Let's begin with the starting design, an 86-residue minibinder, and how it sat on its target, a type II toxin-antitoxin system RelE/ParE family toxin from Enorma. Every structure and binding effect here was predicted, and none was measured.

The target: MSADDRYEIVATATFENQAREIMWYLFEVGGSLKPAESFLEEIEQAKEQLARFPYMGRTARSAALSRRGYRVLALKNHVIVYIVDDARRRVMLYGVFHQRREYEALL

The starting binder: DIEEAIKEIIEILKNPSLNPEEKMKKVGKIIVKELKKAPPEERDKKYDRFEEVVKNVMGGSSSGNYSYWRRFLRILGFLRKPEKKR

Structure prediction before any mutation:
Amino acid sequence: MSADDRYEIVATATFENQAREIMWYLFEVGGSLKPAESFLEEIEQAKEQLARFPYMGRTARSAALSRRGYRVLALKNHVIVYIVDDARRRVMLYGVFHQRREYEALL
Amino acid sequence: DIEEAIKEIIEILKNPSLNPEEKMKKVGKIIVKELKKAPPEERDKKYDRFEEVVKNVMGGSSSGNYSYWRRFLRILGFLRKPEKKR
């Protein structure tokens, strides 16, 4: 409700590039704009949800990554990997991957 | 080379035998190919160049067809940093 309760969403360059490449892939294979537009909408909605509910994603499966603070938010076919910085009231988006990829090995 | 890609894009956009969807698909493939070849730090500048070309050729002439170009540019410019720095 209040903007004062929201965390700032900060995307890393890695996240941005990964999201762009997914968008471009969806455009290339779909032959239409709709799959890429759907993914864009999922990303924007996820940002809004994380700004209000930074801990809504699950912790990473690996104990080592979980101790480093990595959390995972599921989208339709992808996941967002992020960390909550409570001290600065920020959510740091570190990556976005297809849900069937072994993405924890990449972190 | 970006200059060769720009020439090809302009030829496609000005081709009266192609409908707007065909133009979008052909131009989009060229743009994505060029952006994928570029290092990540160069991609925003190259995108801005391509966006300007498309807008200059298509942006003022066809009201009904321009909606495809708006959607198209939004997809290609996803997460672009649009602000010039002062």

The binder's helix 4 lay along a largely helical surface, setting F72, I75 and F78 against a hydrophobic patch that included the target's M23, F27, L40 and I43. From helix 2, V32, L35 and K36 gathered around the target's W24. Salt bridges lined the edges, including binder K36 to target E28 and binder R71 to target E37.

## Trial 1: P82L

Our first mutation, P82L in helix 4, was predicted to bind better. Proline had made no lasting contact, whereas leucine rested against the target's E16, A19 and R20. Leucine offers more hydrophobic reach and suits a helix, which probably helped, although the pose also shifted and binder R43 lost its salt bridge to target E21. This became the working design.

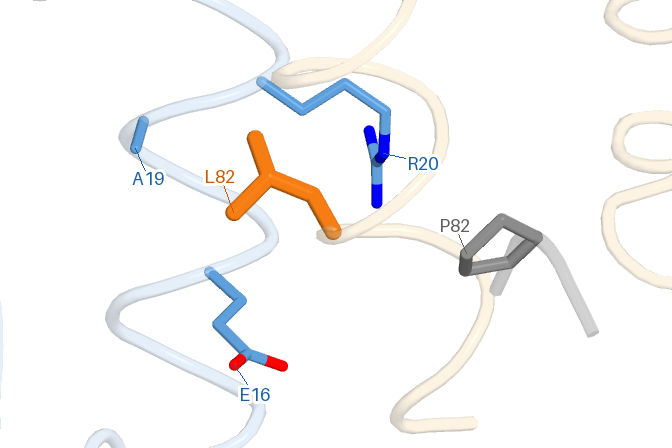
P82L near target E16, A19 and R20, with the old binder laid onto the new pose, the old side chain gray, the new one orange and target residues blue. Throughout, dashed lines are the polar contacts of just the one model drawn; a bond that most other predictions lack is treated as absent in the text.

## Trial 2: K29I and R71Y

Together, K29I and R71Y ranked far lower. In helix 2, K29 had only grazed the target's E28, while R71 in helix 4 had touched target L33 and paired with E37. Tyrosine cannot supply that salt bridge, but the variant had no reliable pose, and we cannot separate the mutations.

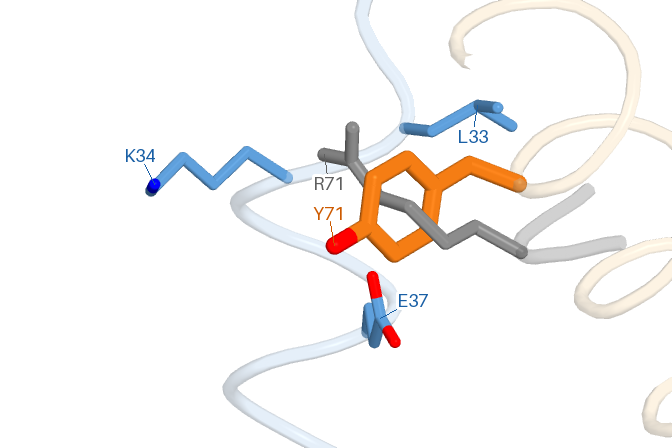
R71Y with target L33, K34 and E37.

## Trial 3: K36V and F72Y

The calculation strongly disfavored K36V with F72Y. K36 had lain against the target's W24 and paired with E28, and F72 had met target F27 and L33. Valine removed a charge and tyrosine added a hydroxyl at a hydrophobic contact. Either could have hurt, and no dependable pose emerged to tell us which.

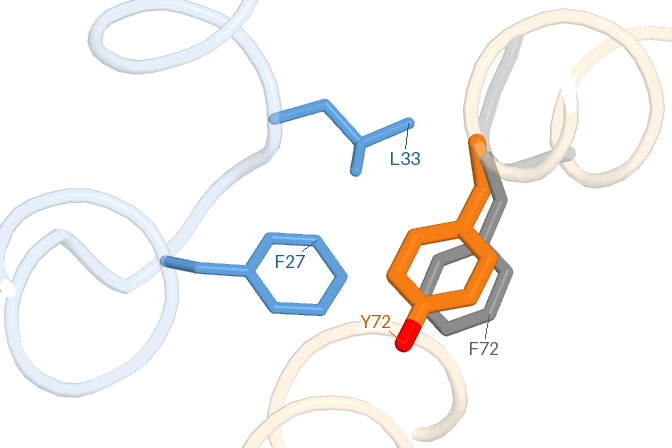
F72Y with target F27 and L33, the variant laid onto the earlier design's pose.

## Trial 4: K36R

K36R underperformed badly in silico, again leaving the pose uncertain. Arginine kept the positive charge, so charge alone was apparently insufficient. Lysine's slender chain may fit between the target's W24 and E28 in a way that neither valine nor arginine can.

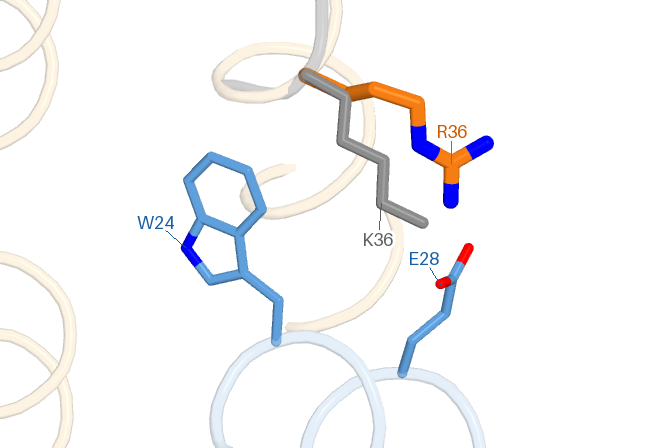
K36R with target W24 and E28, the variant laid onto the earlier design's pose.

## Trial 5: M24V and K85H

With M24V and K85H, predicted affinity was higher. Valine in helix 2 kept methionine's contact with the target's L33. In the binder's tail, histidine leaned on and hydrogen-bonded to target E16, which lysine had only brushed. That bond may have helped, but neither mutation was tested alone. Both joined the working design.

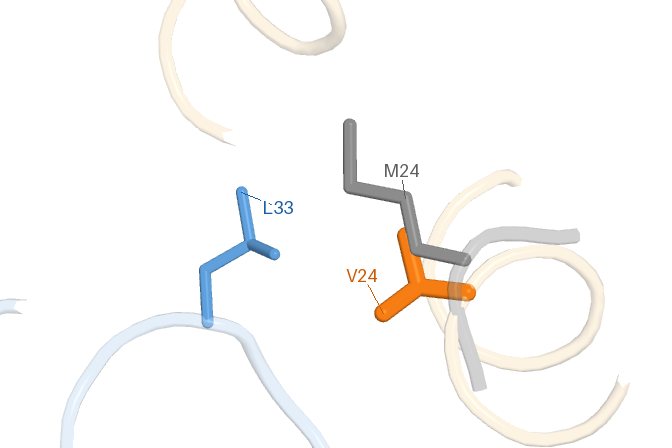
M24V beside target L33.

## Trial 6: M58L

M58L in helix 3 ranked lower. Neither side chain consistently reached the target, yet binder Y47 lost a hydrogen bond to target W24. The effect may have been indirect, through the binder's own packing.

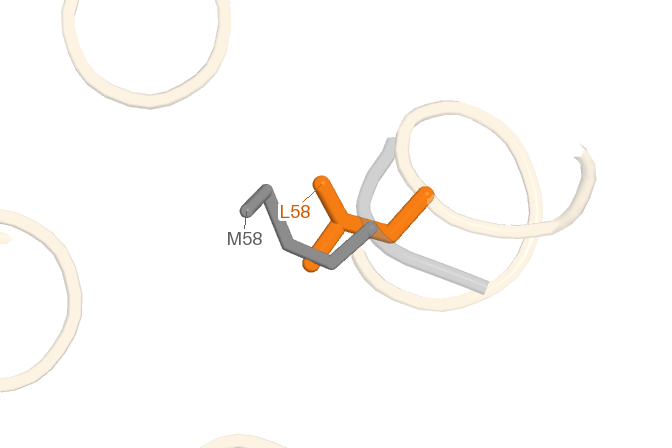
M58L, with no target residue close enough to draw.

## Trial 7: D1G

D1G left predicted affinity essentially unchanged. This terminal position made no sustained target contact as aspartate or glycine, and the mutation was not kept.

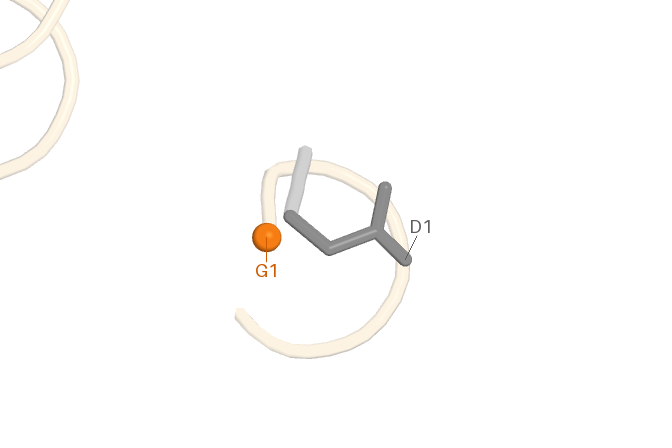
D1G, with no target residue within drawing range.

## Trial 8: L82R

L82R was predicted to bind far worse. Leucine's contacts with the target's E16, A19 and R20 vanished, and arginine found no stable replacement. A charged group presumably suited this spot poorly, between a small hydrophobic alanine and the target's own arginine.

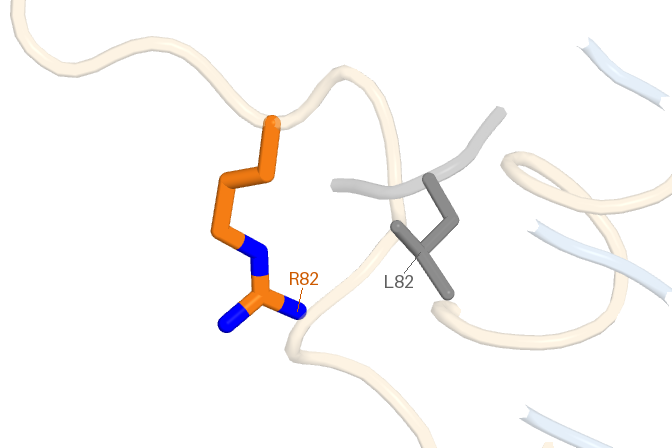
L82R, with the old binder laid onto the new pose and no target residue near enough to draw.

## Trial 9: F78M

F78M in helix 4 was heavily disfavored by the calculation. The phenylalanine ring had spanned the target's M23, L40 and I43, while methionine reached only L40. Being hydrophobic was apparently not enough, and the ring's breadth seemed to matter.

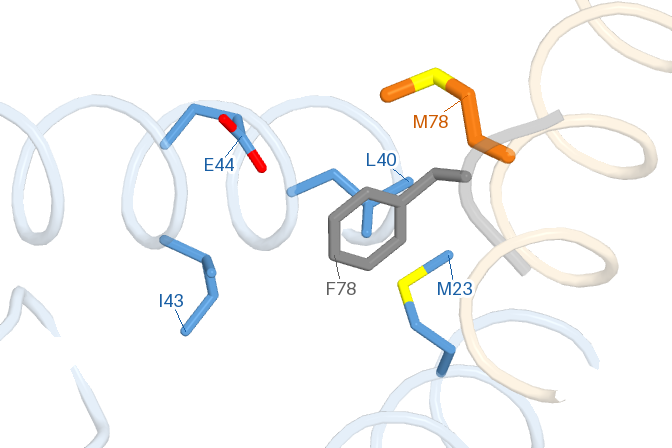
F78M with target M23, L40, I43 and E44.

## Trial 10: Y68M and H85N

The pair Y68M and H85N underperformed in silico. In helix 4, methionine only skimmed the target's L33, where tyrosine had rested. Asparagine likewise barely reached target E16, losing histidine's hydrogen bond. Either loss could account for the result.

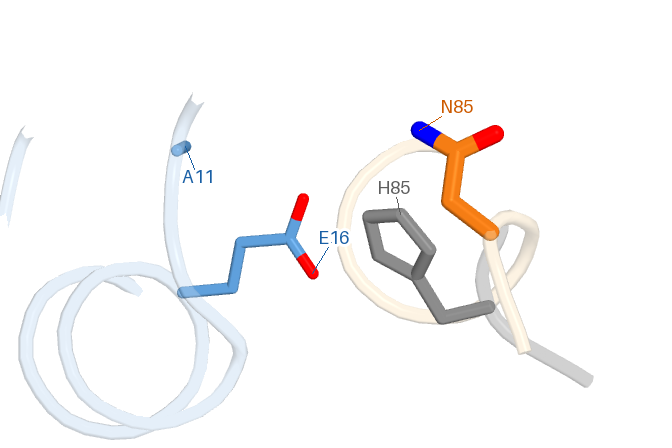
H85N with target A11 and E16.

## Trial 11: L82N

For L82N, predicted affinity was much lower. Asparagine did not hold onto the target, the pose moved, and binder I75 and L76 left target F27. Proline, arginine and asparagine had all missed the contacts leucine made here, suggesting a need for hydrophobic reach.

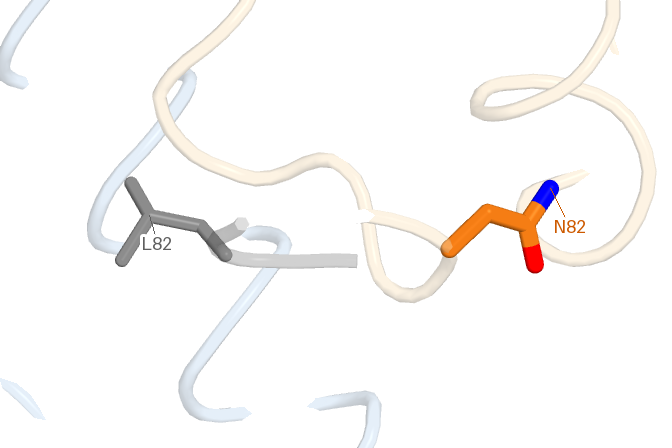
L82N, with the old binder laid onto the new pose and no target residue close enough to show.

## Trial 12: L79M

L79M in helix 4 outperformed the working design in silico. By now, leucine lay against the target's M23 and W24. Methionine kept those contacts and extended to F27, which binder I31 also began to touch. The longer, flexible chain probably filled this aromatic patch more fully, and it was carried forward.

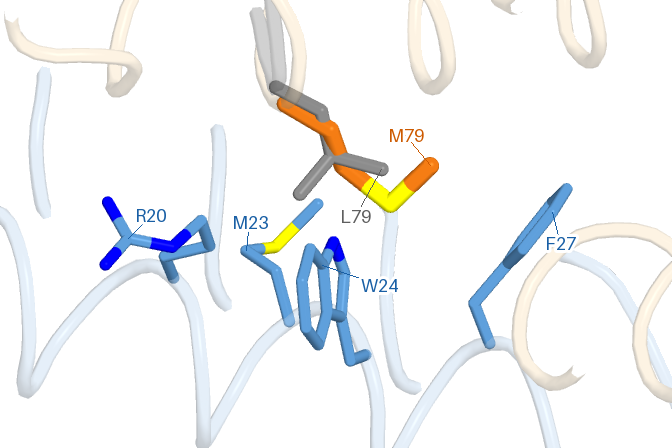
L79M among target R20, M23, W24 and F27.

## Trial 13: Y68D and I75V

Combining Y68D with I75V was predicted to bind worse. Aspartate scarcely met the target's L33, a hydrophobic neighbor better suited to tyrosine's ring. In helix 4, valine kept isoleucine's contacts with target F27 and A36 but lost L33 and E37. This trial alone could not apportion the loss.

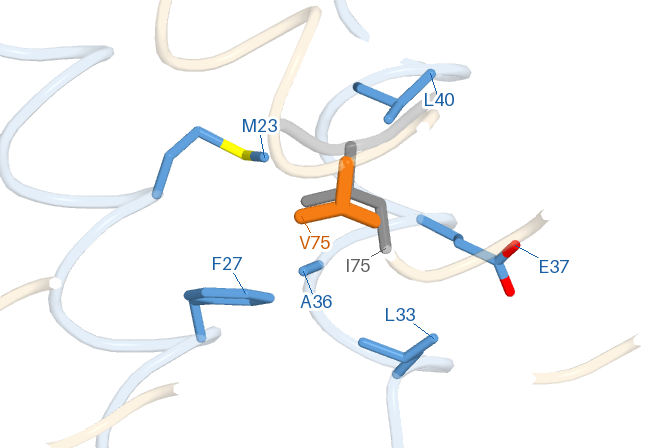
I75V with target M23, F27, L33, A36, E37 and L40.

## Trial 14: K45A

K45A ranked about level with the working design and was not adopted. Neither lysine nor alanine at this helix 3 position engaged the target steadily.

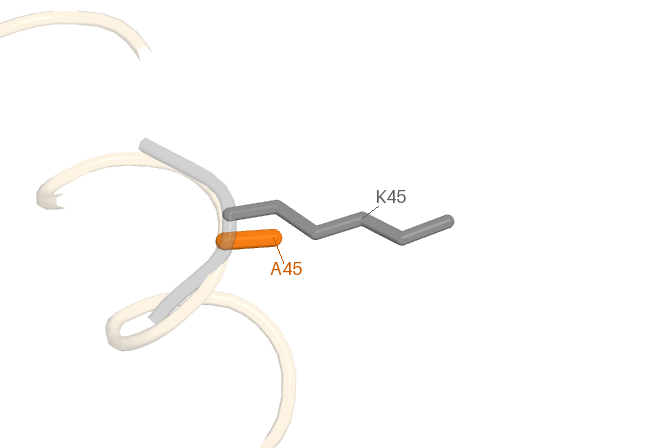
K45A, with no target residue near enough to show.

## Trial 15: E83K

The calculation sharply disfavored E83K. Just beyond helix 4, glutamate had formed a salt bridge with the target's R20. Lysine instead lay against target E16, with a backbone hydrogen bond, while the pose shifted and binder I31 and V32 left target F27. Reversing the charge beside R20 likely cost more than the new contacts returned.

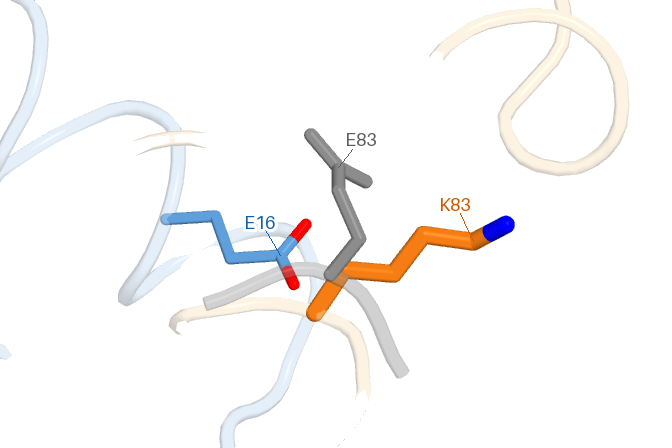
E83K near target E16, with the old binder laid onto the new pose.

## Trial 16: K81D

K81D made little difference to predicted binding. Lysine in helix 4 had no regular target partner, and aspartate only brushed target E16, so this charge reversal seemed peripheral. It was not kept.

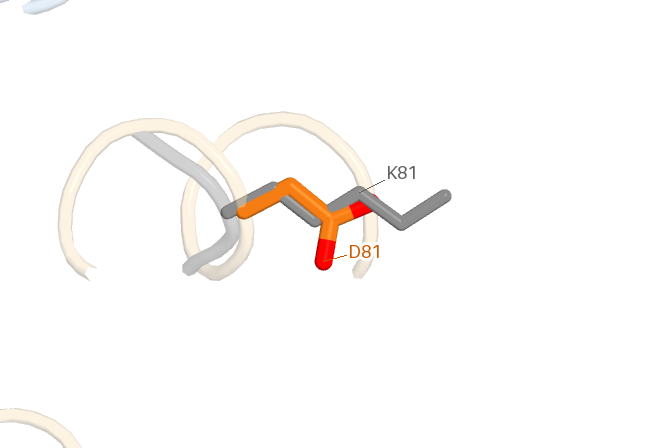
K81D, with no target residue close enough to be drawn.

## Trial 17: I75V

On its own, I75V ranked about the same as the working design and was not retained. Valine still met the target's F27, L33 and E37, though it lost A36. That points to Y68D, alone or in combination, as the likely liability in trial 13.

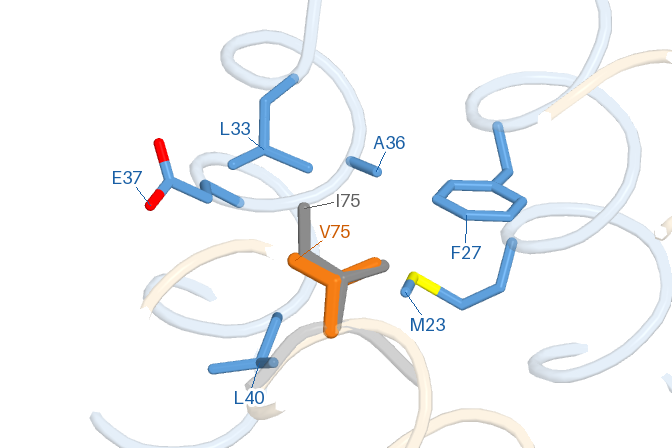
I75V alongside target M23, F27, L33, A36, E37 and L40.

## The design and its target

The best design overall came from trial 12 and carried M24V, L79M, P82L and K85H. It ranked far higher than the start, with a confidently predicted interface, although binder H85's hydrogen bond to target E16 was not among its final contacts.

The final binder: DIEEAIKEIIEILKNPSLNPEEKVKKVGKIIVKELKKAPPEERDKKYDRFEEVVKNVMGGSSSGNYSYWRRFLRILGFMRKLEKHR

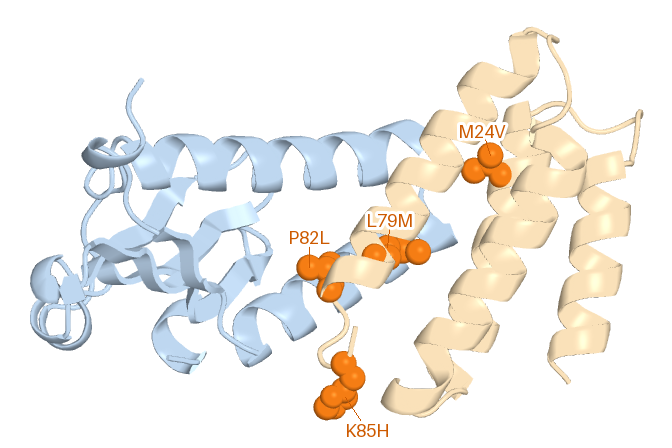
The final complex, with the target pale blue, the binder pale orange and side chains that differ from the start as orange spheres.

So what did this target want? The predictions favored a hydrophobic face on helix 4: a broad ring at binder position 78 across target M23, L40 and I43, methionine at 79 reaching W24 and F27, and leucine at 82 against A19 and R20. Position 75 accepted isoleucine or valine. Tyrosine at 68 and phenylalanine at 72 covered target L33, though the case for keeping them rested on paired mutations.

Around that face, the predictions favored lysine specifically at binder position 36, beside target W24 and E28, and glutamate at 83, opposite R20. Less certainly, they supported arginine at 71, facing E37. They argued against polar or charged side chains at 82, a narrower one at 78 and a positive charge at 83. Away from the interface, positions 1, 45 and 81 tolerated the mutations tried, but M58L warned that even a residue without target contacts can lower predicted affinity.